# Fitting a minibinder to a chitinase

How does a small protein cover a broad, oily surface without burying polar groups that have no partner? This site on a flowering-plant chitinase poses that problem. Its mostly helical surface mixes aromatic and aliphatic side chains with charged ones, so a binder must match both shape and polarity.

Target sequence: MDTYCTPSTDWPCATGKQYYGRGPIQLTHNYNYGPAGRAINSDLLNNPDLVATDPTISFKTALWFWMTPQANKPSSHDVIIGKWTPSAADTSAGRVPGYGVITNIINGGLECGIGEDSRVADRIGFYKRYCDLFGVSYGDNLDCYNQRPFA

Starting binder, 73 residues: ERIVIHEIVVEIDEDEGTFTLTLRYSDDDDDDDVKTVTVTFPDDDDDDSFFDFFALLSQIVPDDDFDEFFVNV

The binder's first helix lies against the target's Trp66, Tyr127 and Tyr130. Its strands reach the target's Pro55 and Phe59, and its second helix meets Leu63 and Met67. Each round mutates the current lead, the best design so far, and is compared with it. All structures and effects on binding here come from computer prediction, not from experiment.

## Round 1: F69K

F69K leaves predicted affinity essentially unchanged. Neither phenylalanine nor lysine at this position in the binder's second helix touches the target consistently, which probably explains why so different a side chain matters so little. The starting design remains the lead.

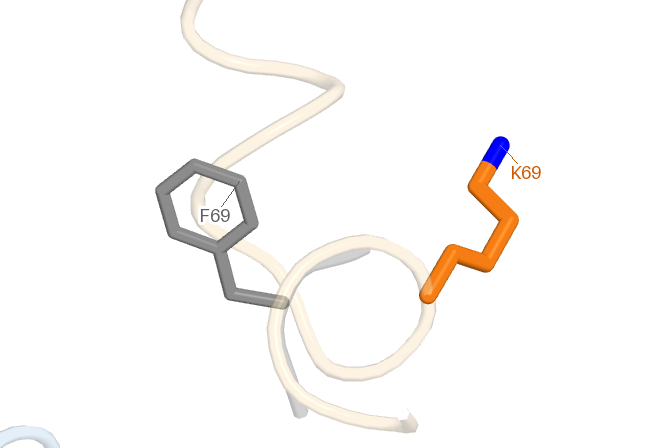
F69K, with the old binder overlaid on the new pose and no target residue near enough to draw; close-ups show old side chains in gray, new ones in orange and target residues in blue. The close-ups each come from a single predicted structure, whose polar contacts are dashed; the text follows the consensus of the predictions, so the two can differ.

## Round 2: F50I

F50I scores above the starting design and becomes the current lead. In the binder's first helix, Phe50 rests against the target's Pro24, Ile25 and Ala62, whereas isoleucine touches only Pro24. Fewer contacts hardly explain a gain. The binder's Asp48 does lose an unfavorable approach to the target's Glu111, but its Asp47 acquires a similar one to Asp122.

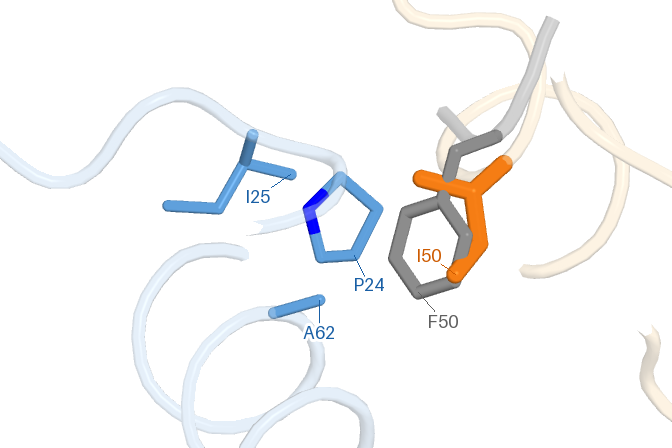
F50I beside the target's Pro24, Ile25 and Ala62.

## Round 3: V39K and A55S

With V39K and A55S, predicted affinity falls, and both are discarded. Lys39, on the binder's third strand, still touches the target's Tyr130, and Ser55, in the first helix, still meets the target's Trp66 and Tyr127. However, the binder's Gln59 loses its hydrogen bond to Tyr127. Both mutations put polar groups where nonpolar ones sat, so either could carry a cost for shedding water.

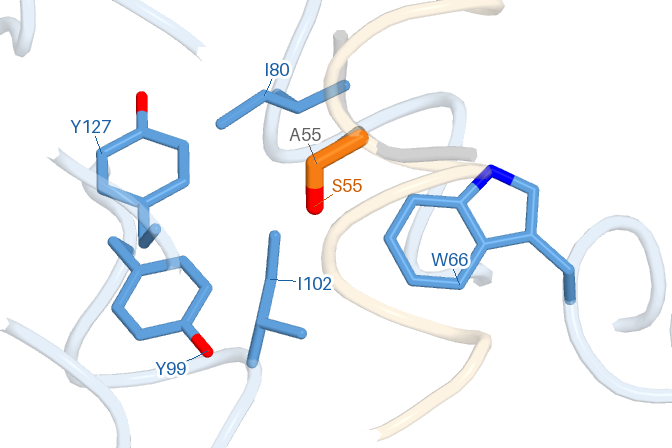
A55S among the target's Trp66, Ile80, Tyr99 and Tyr127.

## Round 4: D46S, F54Y and F70Q

D46S, F54Y and F70Q together are far inferior by the score, so the lead stands. The binder's loop residue 46 gives up only a faint contact with the target's Arg123. Gln70, in the second helix, loses phenylalanine's hold on the target's Lys60, Leu63, Trp64 and Met67.

The binder's Tyr54 keeps its first-helix contacts with the target's Phe59, Ala62, Leu63 and Trp66, and adds a hydrogen bond to the Phe59 backbone. That bond may not repay burying a hydroxyl, although the three effects cannot be separated.

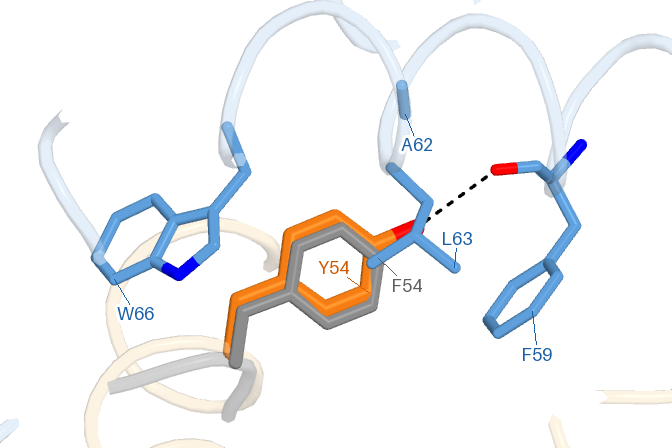
F54Y with the target's Phe59, Ala62, Leu63 and Trp66.

## Round 5: F53Y and F70Y

The pair F53Y and F70Y is expected to reduce affinity and is dropped. The binder's Tyr53, in the first helix, adds the target's Phe134 to its Tyr130 contact. Its Tyr70 stays against the target's Leu63, Trp64 and Met67 but loses a backbone hydrogen bond to Lys60. Contacts along the binder's first strand also shift. Neither new hydroxyl finds a partner on the target, a possible source of the loss.

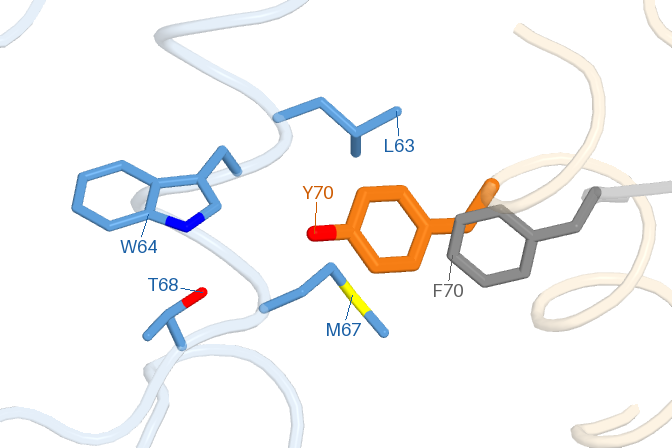
F70Y near the target's Leu63, Trp64 and Met67, with the old binder overlaid on the new pose.

## Round 6: S58V

Predicted affinity falls sharply with S58V, which is not kept. The binder's Ser58, in the first helix, hydrogen-bonds to the target's Trp66 and His77. Valine forms neither bond and instead presses against His77, Ile80 and Ile81. Its branched side chain may be too bulky here, and may shield polar ring atoms without satisfying them.

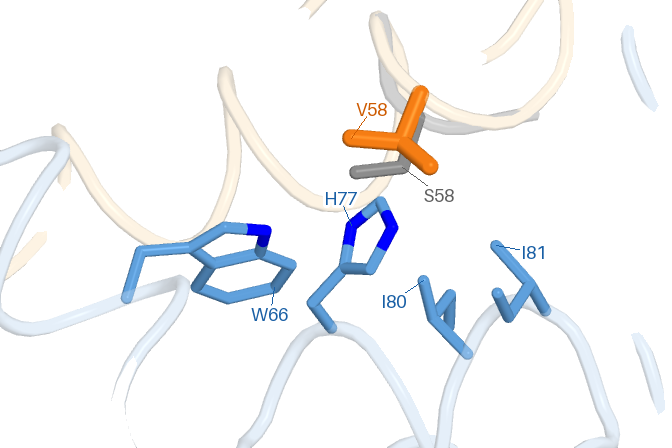
S58V among the target's Trp66, His77, Ile80 and Ile81.

## Round 7: E11D, D47N, F54L and A55L

Combining E11D, D47N, F54L and A55L scores far below the lead, and none is retained. The binder's strand residue 11 and loop residue 47 lose steady contact with the target, while its Leu54 keeps phenylalanine's partners.

The binder's Leu55 reaches beyond the target's Trp66 and Tyr127 to Ile80, Tyr99 and Ile102. As with serine at 55, the binder's Gln59 loses its bond to Tyr127. A side chain larger than alanine may wedge the helix out of position, though this round does not isolate that effect.

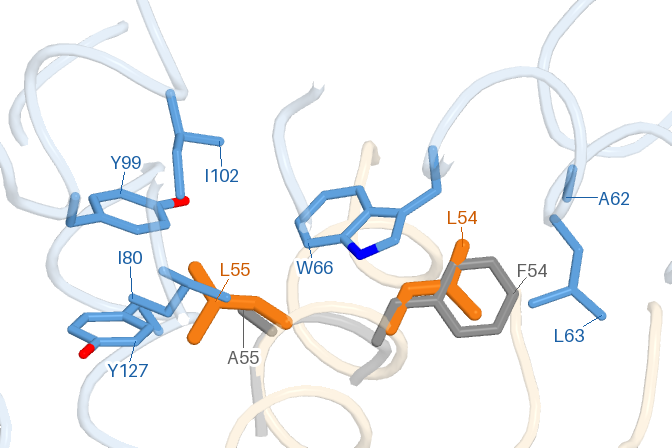
F54L and A55L near the target's Leu63, Trp66, Ile80 and Tyr127.

## Round 8: F54L and S58A

F54L with S58A scores level with the lead, which stays in place. The binder's Leu54 now touches only the target's Leu63 and Trp66. Its Ala58 loses serine's hydrogen bonds and merely grazes the surrounding target residues. Since alanine is tolerated in this pairing, valine's penalty in round 6 probably reflects bulk more than missing bonds. Leucine at 54 likewise seems unlikely to explain round 7 alone.

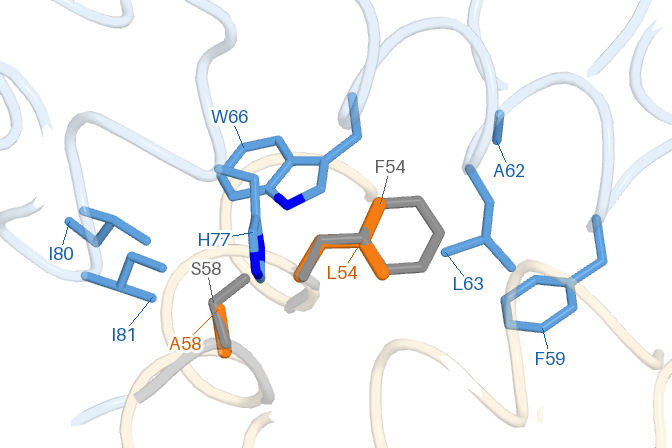
F54L and S58A beside the target's Leu63, Trp66, His77 and Ile80.

## Round 9: D48N and D67R

D48N and D67R are expected to enhance affinity, and both enter the lead. The binder's loop residue 48 trades a salt bridge with the target's Arg123 for a neutral hydrogen bond. In the second helix, Asp67 only brushes the target's Met67, while the longer arginine lies against it and forms a salt bridge with Asp78. That pairing could help, as could trimming the charge of a very acidic binder.

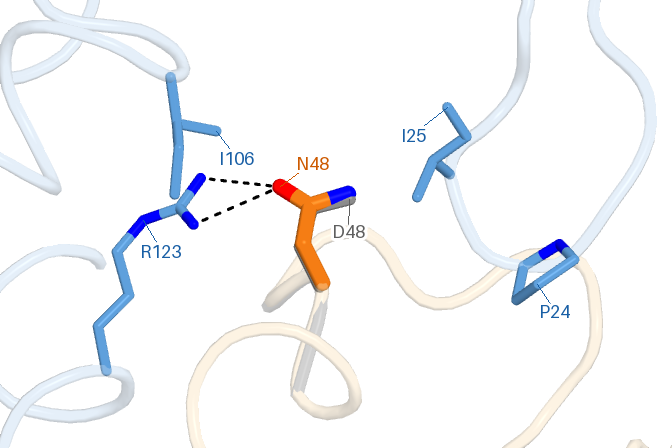
D48N with the target's Pro24, Ile25, Ile106 and Arg123.

## Round 10: D45G, F51L and L56A

The design carrying D45G, F51L and L56A is superior by the score and takes over as lead. Gly45 removes another acid from the binder's loop and lightly touches the target's Gln26. In the first helix, Leu51 preserves phenylalanine's contacts with the target's Ile25, Phe65, Trp66 and Ile106. The binder's Ala56 keeps the target's Tyr130 and exchanges Phe134 and Val136 for Cys131. Smaller side chains may let the helix settle more comfortably, but the credit belongs to the set.

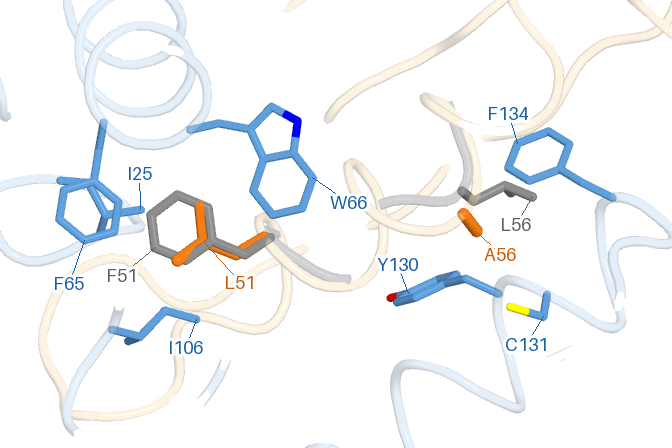
F51L and L56A near the target's Ile25, Trp66, Tyr130 and Cys131.

## Round 11: D43M, D52E and F66M

D43M, D52E and F66M make little difference to predicted affinity and are not adopted. The binder's loop residue Met43 adds a contact with the target's Pro24. Its Glu52, in the first helix, keeps the hydrogen bond to the target's Tyr99 and reaches Arg123 for a salt bridge. Its Met66, in the second helix, loses the target's Leu63 and Trp66. Gains and losses may cancel.

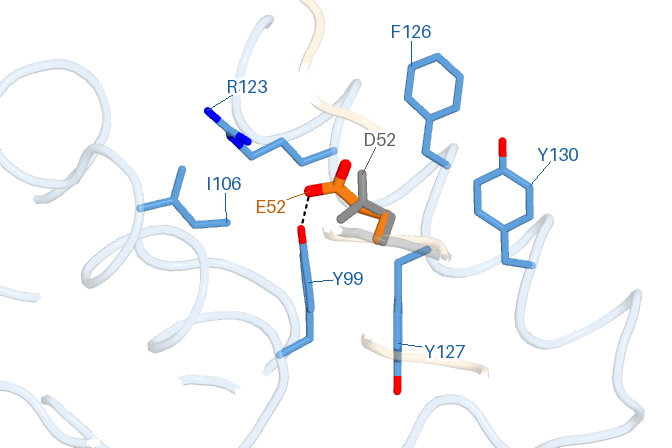
D52E among the target's Tyr99, Arg123, Phe126 and Tyr127.

## Round 12: D43E and F70G

After D43E and F70G, predicted affinity holds steady, and the lead is unchanged. The binder's Glu43 keeps aspartate's contact with the target's Gly23 and its backbone hydrogen bond to Gln26. Its Gly70 abandons the target's Phe59 and Leu63. Losing a whole ring so cheaply suggests that position 70 contributes little, shifting suspicion in rounds 4 and 5 toward the accompanying mutations.

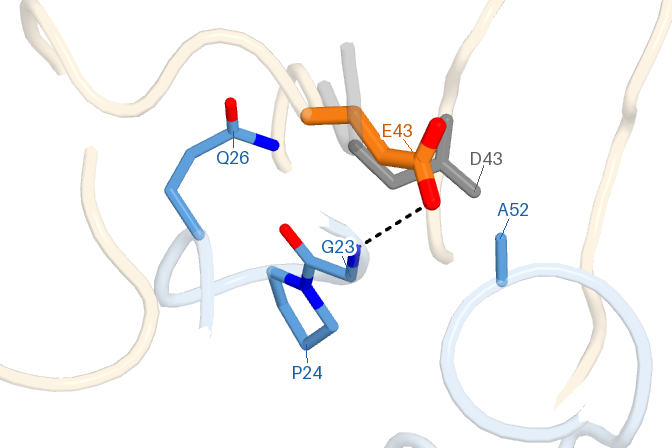
D43E beside the target's Gly23, Pro24 and Gln26.

## Round 13: E14D and F41A

E14D plus F41A scores below the lead and is set aside. Shortening the binder's loop residue 14 loses the target's Thr53, while alanine at 41, on the third strand, no longer reaches the target's Tyr130. The binder's Asp43 also loses its contacts. Removing aromatic cover from Tyr130 is a plausible cause, though either shortening could contribute.

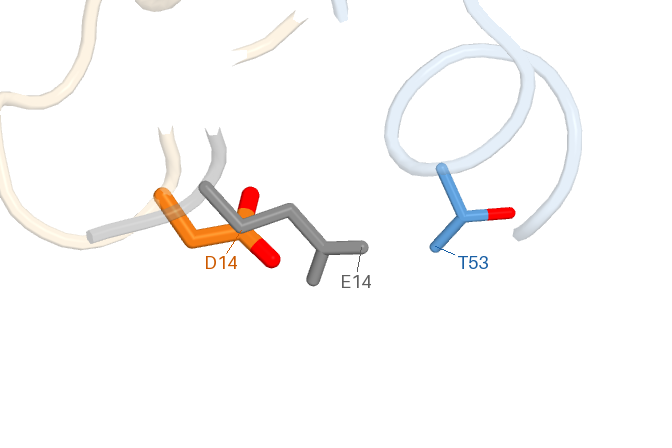
E14D near the target's Thr53.

## Round 14: Q59K

Q59K is neither superior nor inferior by the score, so glutamine stays. At this position in the binder's first helix, both side chains touch the target's Ile80 and Val136 and hydrogen-bond to Tyr127. Lysine adds bonds to the target's backbone at Ser137 and Tyr138, which may only offset the cost of taking its charge out of water.

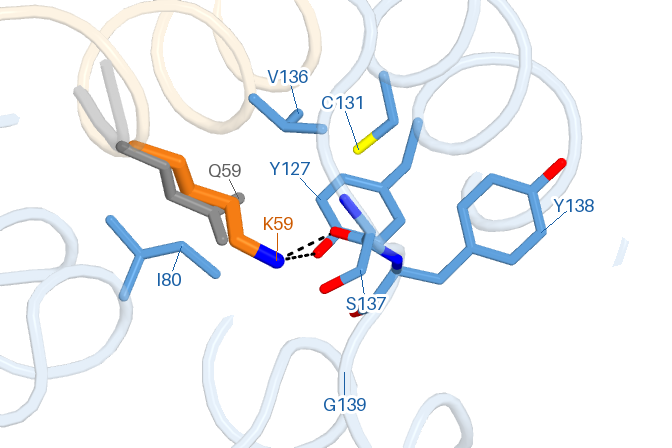
Q59K with the target's Ile80, Tyr127, Val136, Ser137 and Tyr138.

## Round 15: V10P, I12R, F19L and S58A

Predicted affinity rises with V10P, I12R, F19L and S58A, and all four are carried forward. On the binder's first strand, Pro10 keeps valine's contacts with the target's Pro55 and Phe59. Arg12 preserves isoleucine's packing from the target's Thr53 to Pro55, adding hydrogen bonds to the target's Ser58 and Ala52 backbone.

On the binder's second strand, Leu19 exchanges the target's Pro24 for Pro55. The binder's Ala58 again gives up serine's bonds. Arginine's combination of a nonpolar stem and a polar tip is an appealing explanation, but it is not tested alone.

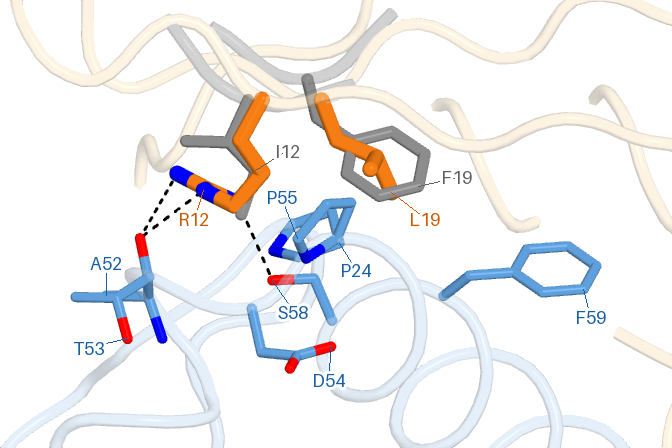
I12R and F19L near the target's Ala52, Pro55, Ser58 and Phe59.

## Round 16: R12L, L19I, D52N and F70Y

R12L, L19I, D52N and F70Y score about even with the lead and do not replace it. The binder's Leu12 loses arginine's hydrogen bonds but still covers the target's Thr53 to Pro55, so those bonds appear dispensable. Its Ile19 shifts from the target's Pro55 to Pro24, its Asn52 keeps the bond to Tyr99, and its Tyr70 stays on Leu63 and Trp64.

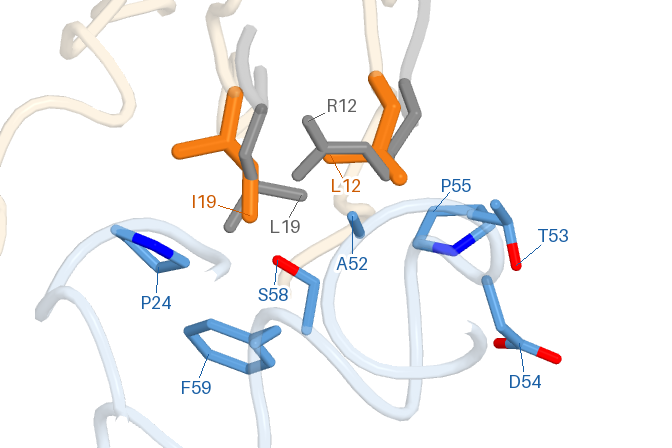
R12L and L19I beside the target's Pro24, Thr53, Pro55 and Ser58.

## Round 17: N48F, D52E and F70L

N48F, D52E and F70L are expected to leave affinity much as it is, and the lead holds. The binder's Phe48 lies against the target's Ile25 and Gln26 but loses the hydrogen bond to Arg123. Its Glu52 picks up Arg123 through a salt bridge, perhaps compensating, and its Leu70 remains against the target's Leu63 and Trp64.

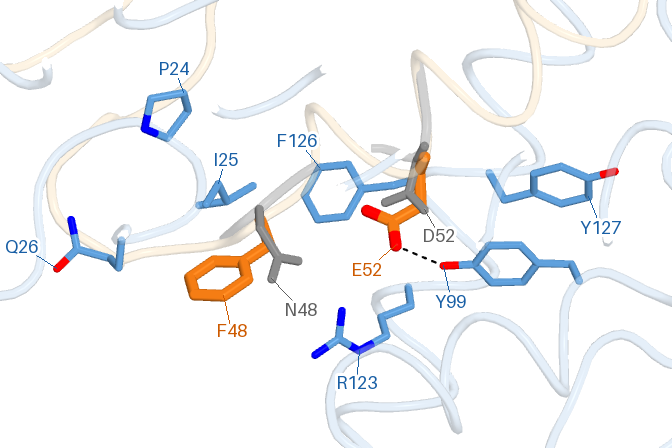
D52E and N48F near the target's Ile25, Gln26, Tyr99 and Arg123.

## What the target wants from a binder

The best design comes from round 15. It scores far above the start, with a confidently predicted interface.

Final binder: ERIVIHEIVPERDEDEGTLTLTLRYSDDDDDDDVKTVTVTFPDDGDDNSILDFFAALAQIVPDDDFREFFVNV

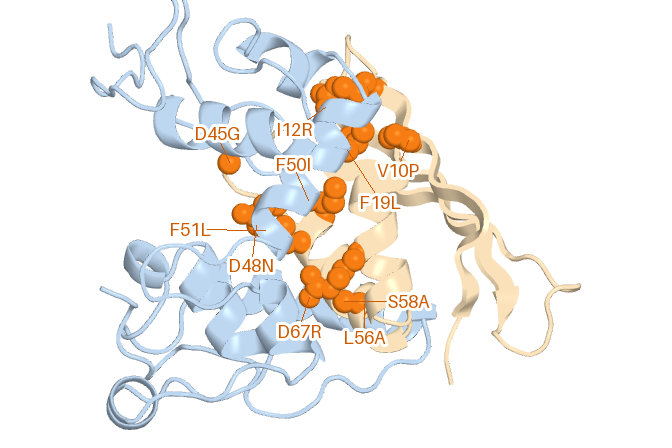
The final complex, with the target in pale blue, the binder in pale orange and side chains that differ from the start as orange spheres.

The predictions favor a first helix with a closely fitted nonpolar face. Binder positions 50, 51 and 54 cover the target's Pro24, Ile25, Leu63 and Trp66, with aliphatic side chains at 50 and 51 and phenylalanine or leucine at 54. Small side chains suit binder positions 55, 56 and 58. The binder's Phe41 and Phe53 cover the target's Tyr130, while strand positions 10, 12 and 19 supply packing around the target's Pro55 and Phe59.

Polar groups fit where they have partners. Binder position 52 bonds to the target's Tyr99 as aspartate, glutamate or asparagine, and position 59 bonds to Tyr127 as glutamine or lysine. The binder's Asp63 and Arg67 pair with the target's Lys83 and Asp78. Binder positions 43, 69 and 70 appear permissive.

The clearest thing to avoid is valine at binder position 58. Evidence from combined mutations also argues against enlarging Ala55, adding hydroxyls at 53 or 54, and truncating Phe41. Extra contacts and hydrogen bonds do not reliably raise predicted affinity here, and how well a side chain fits its space seems to matter more.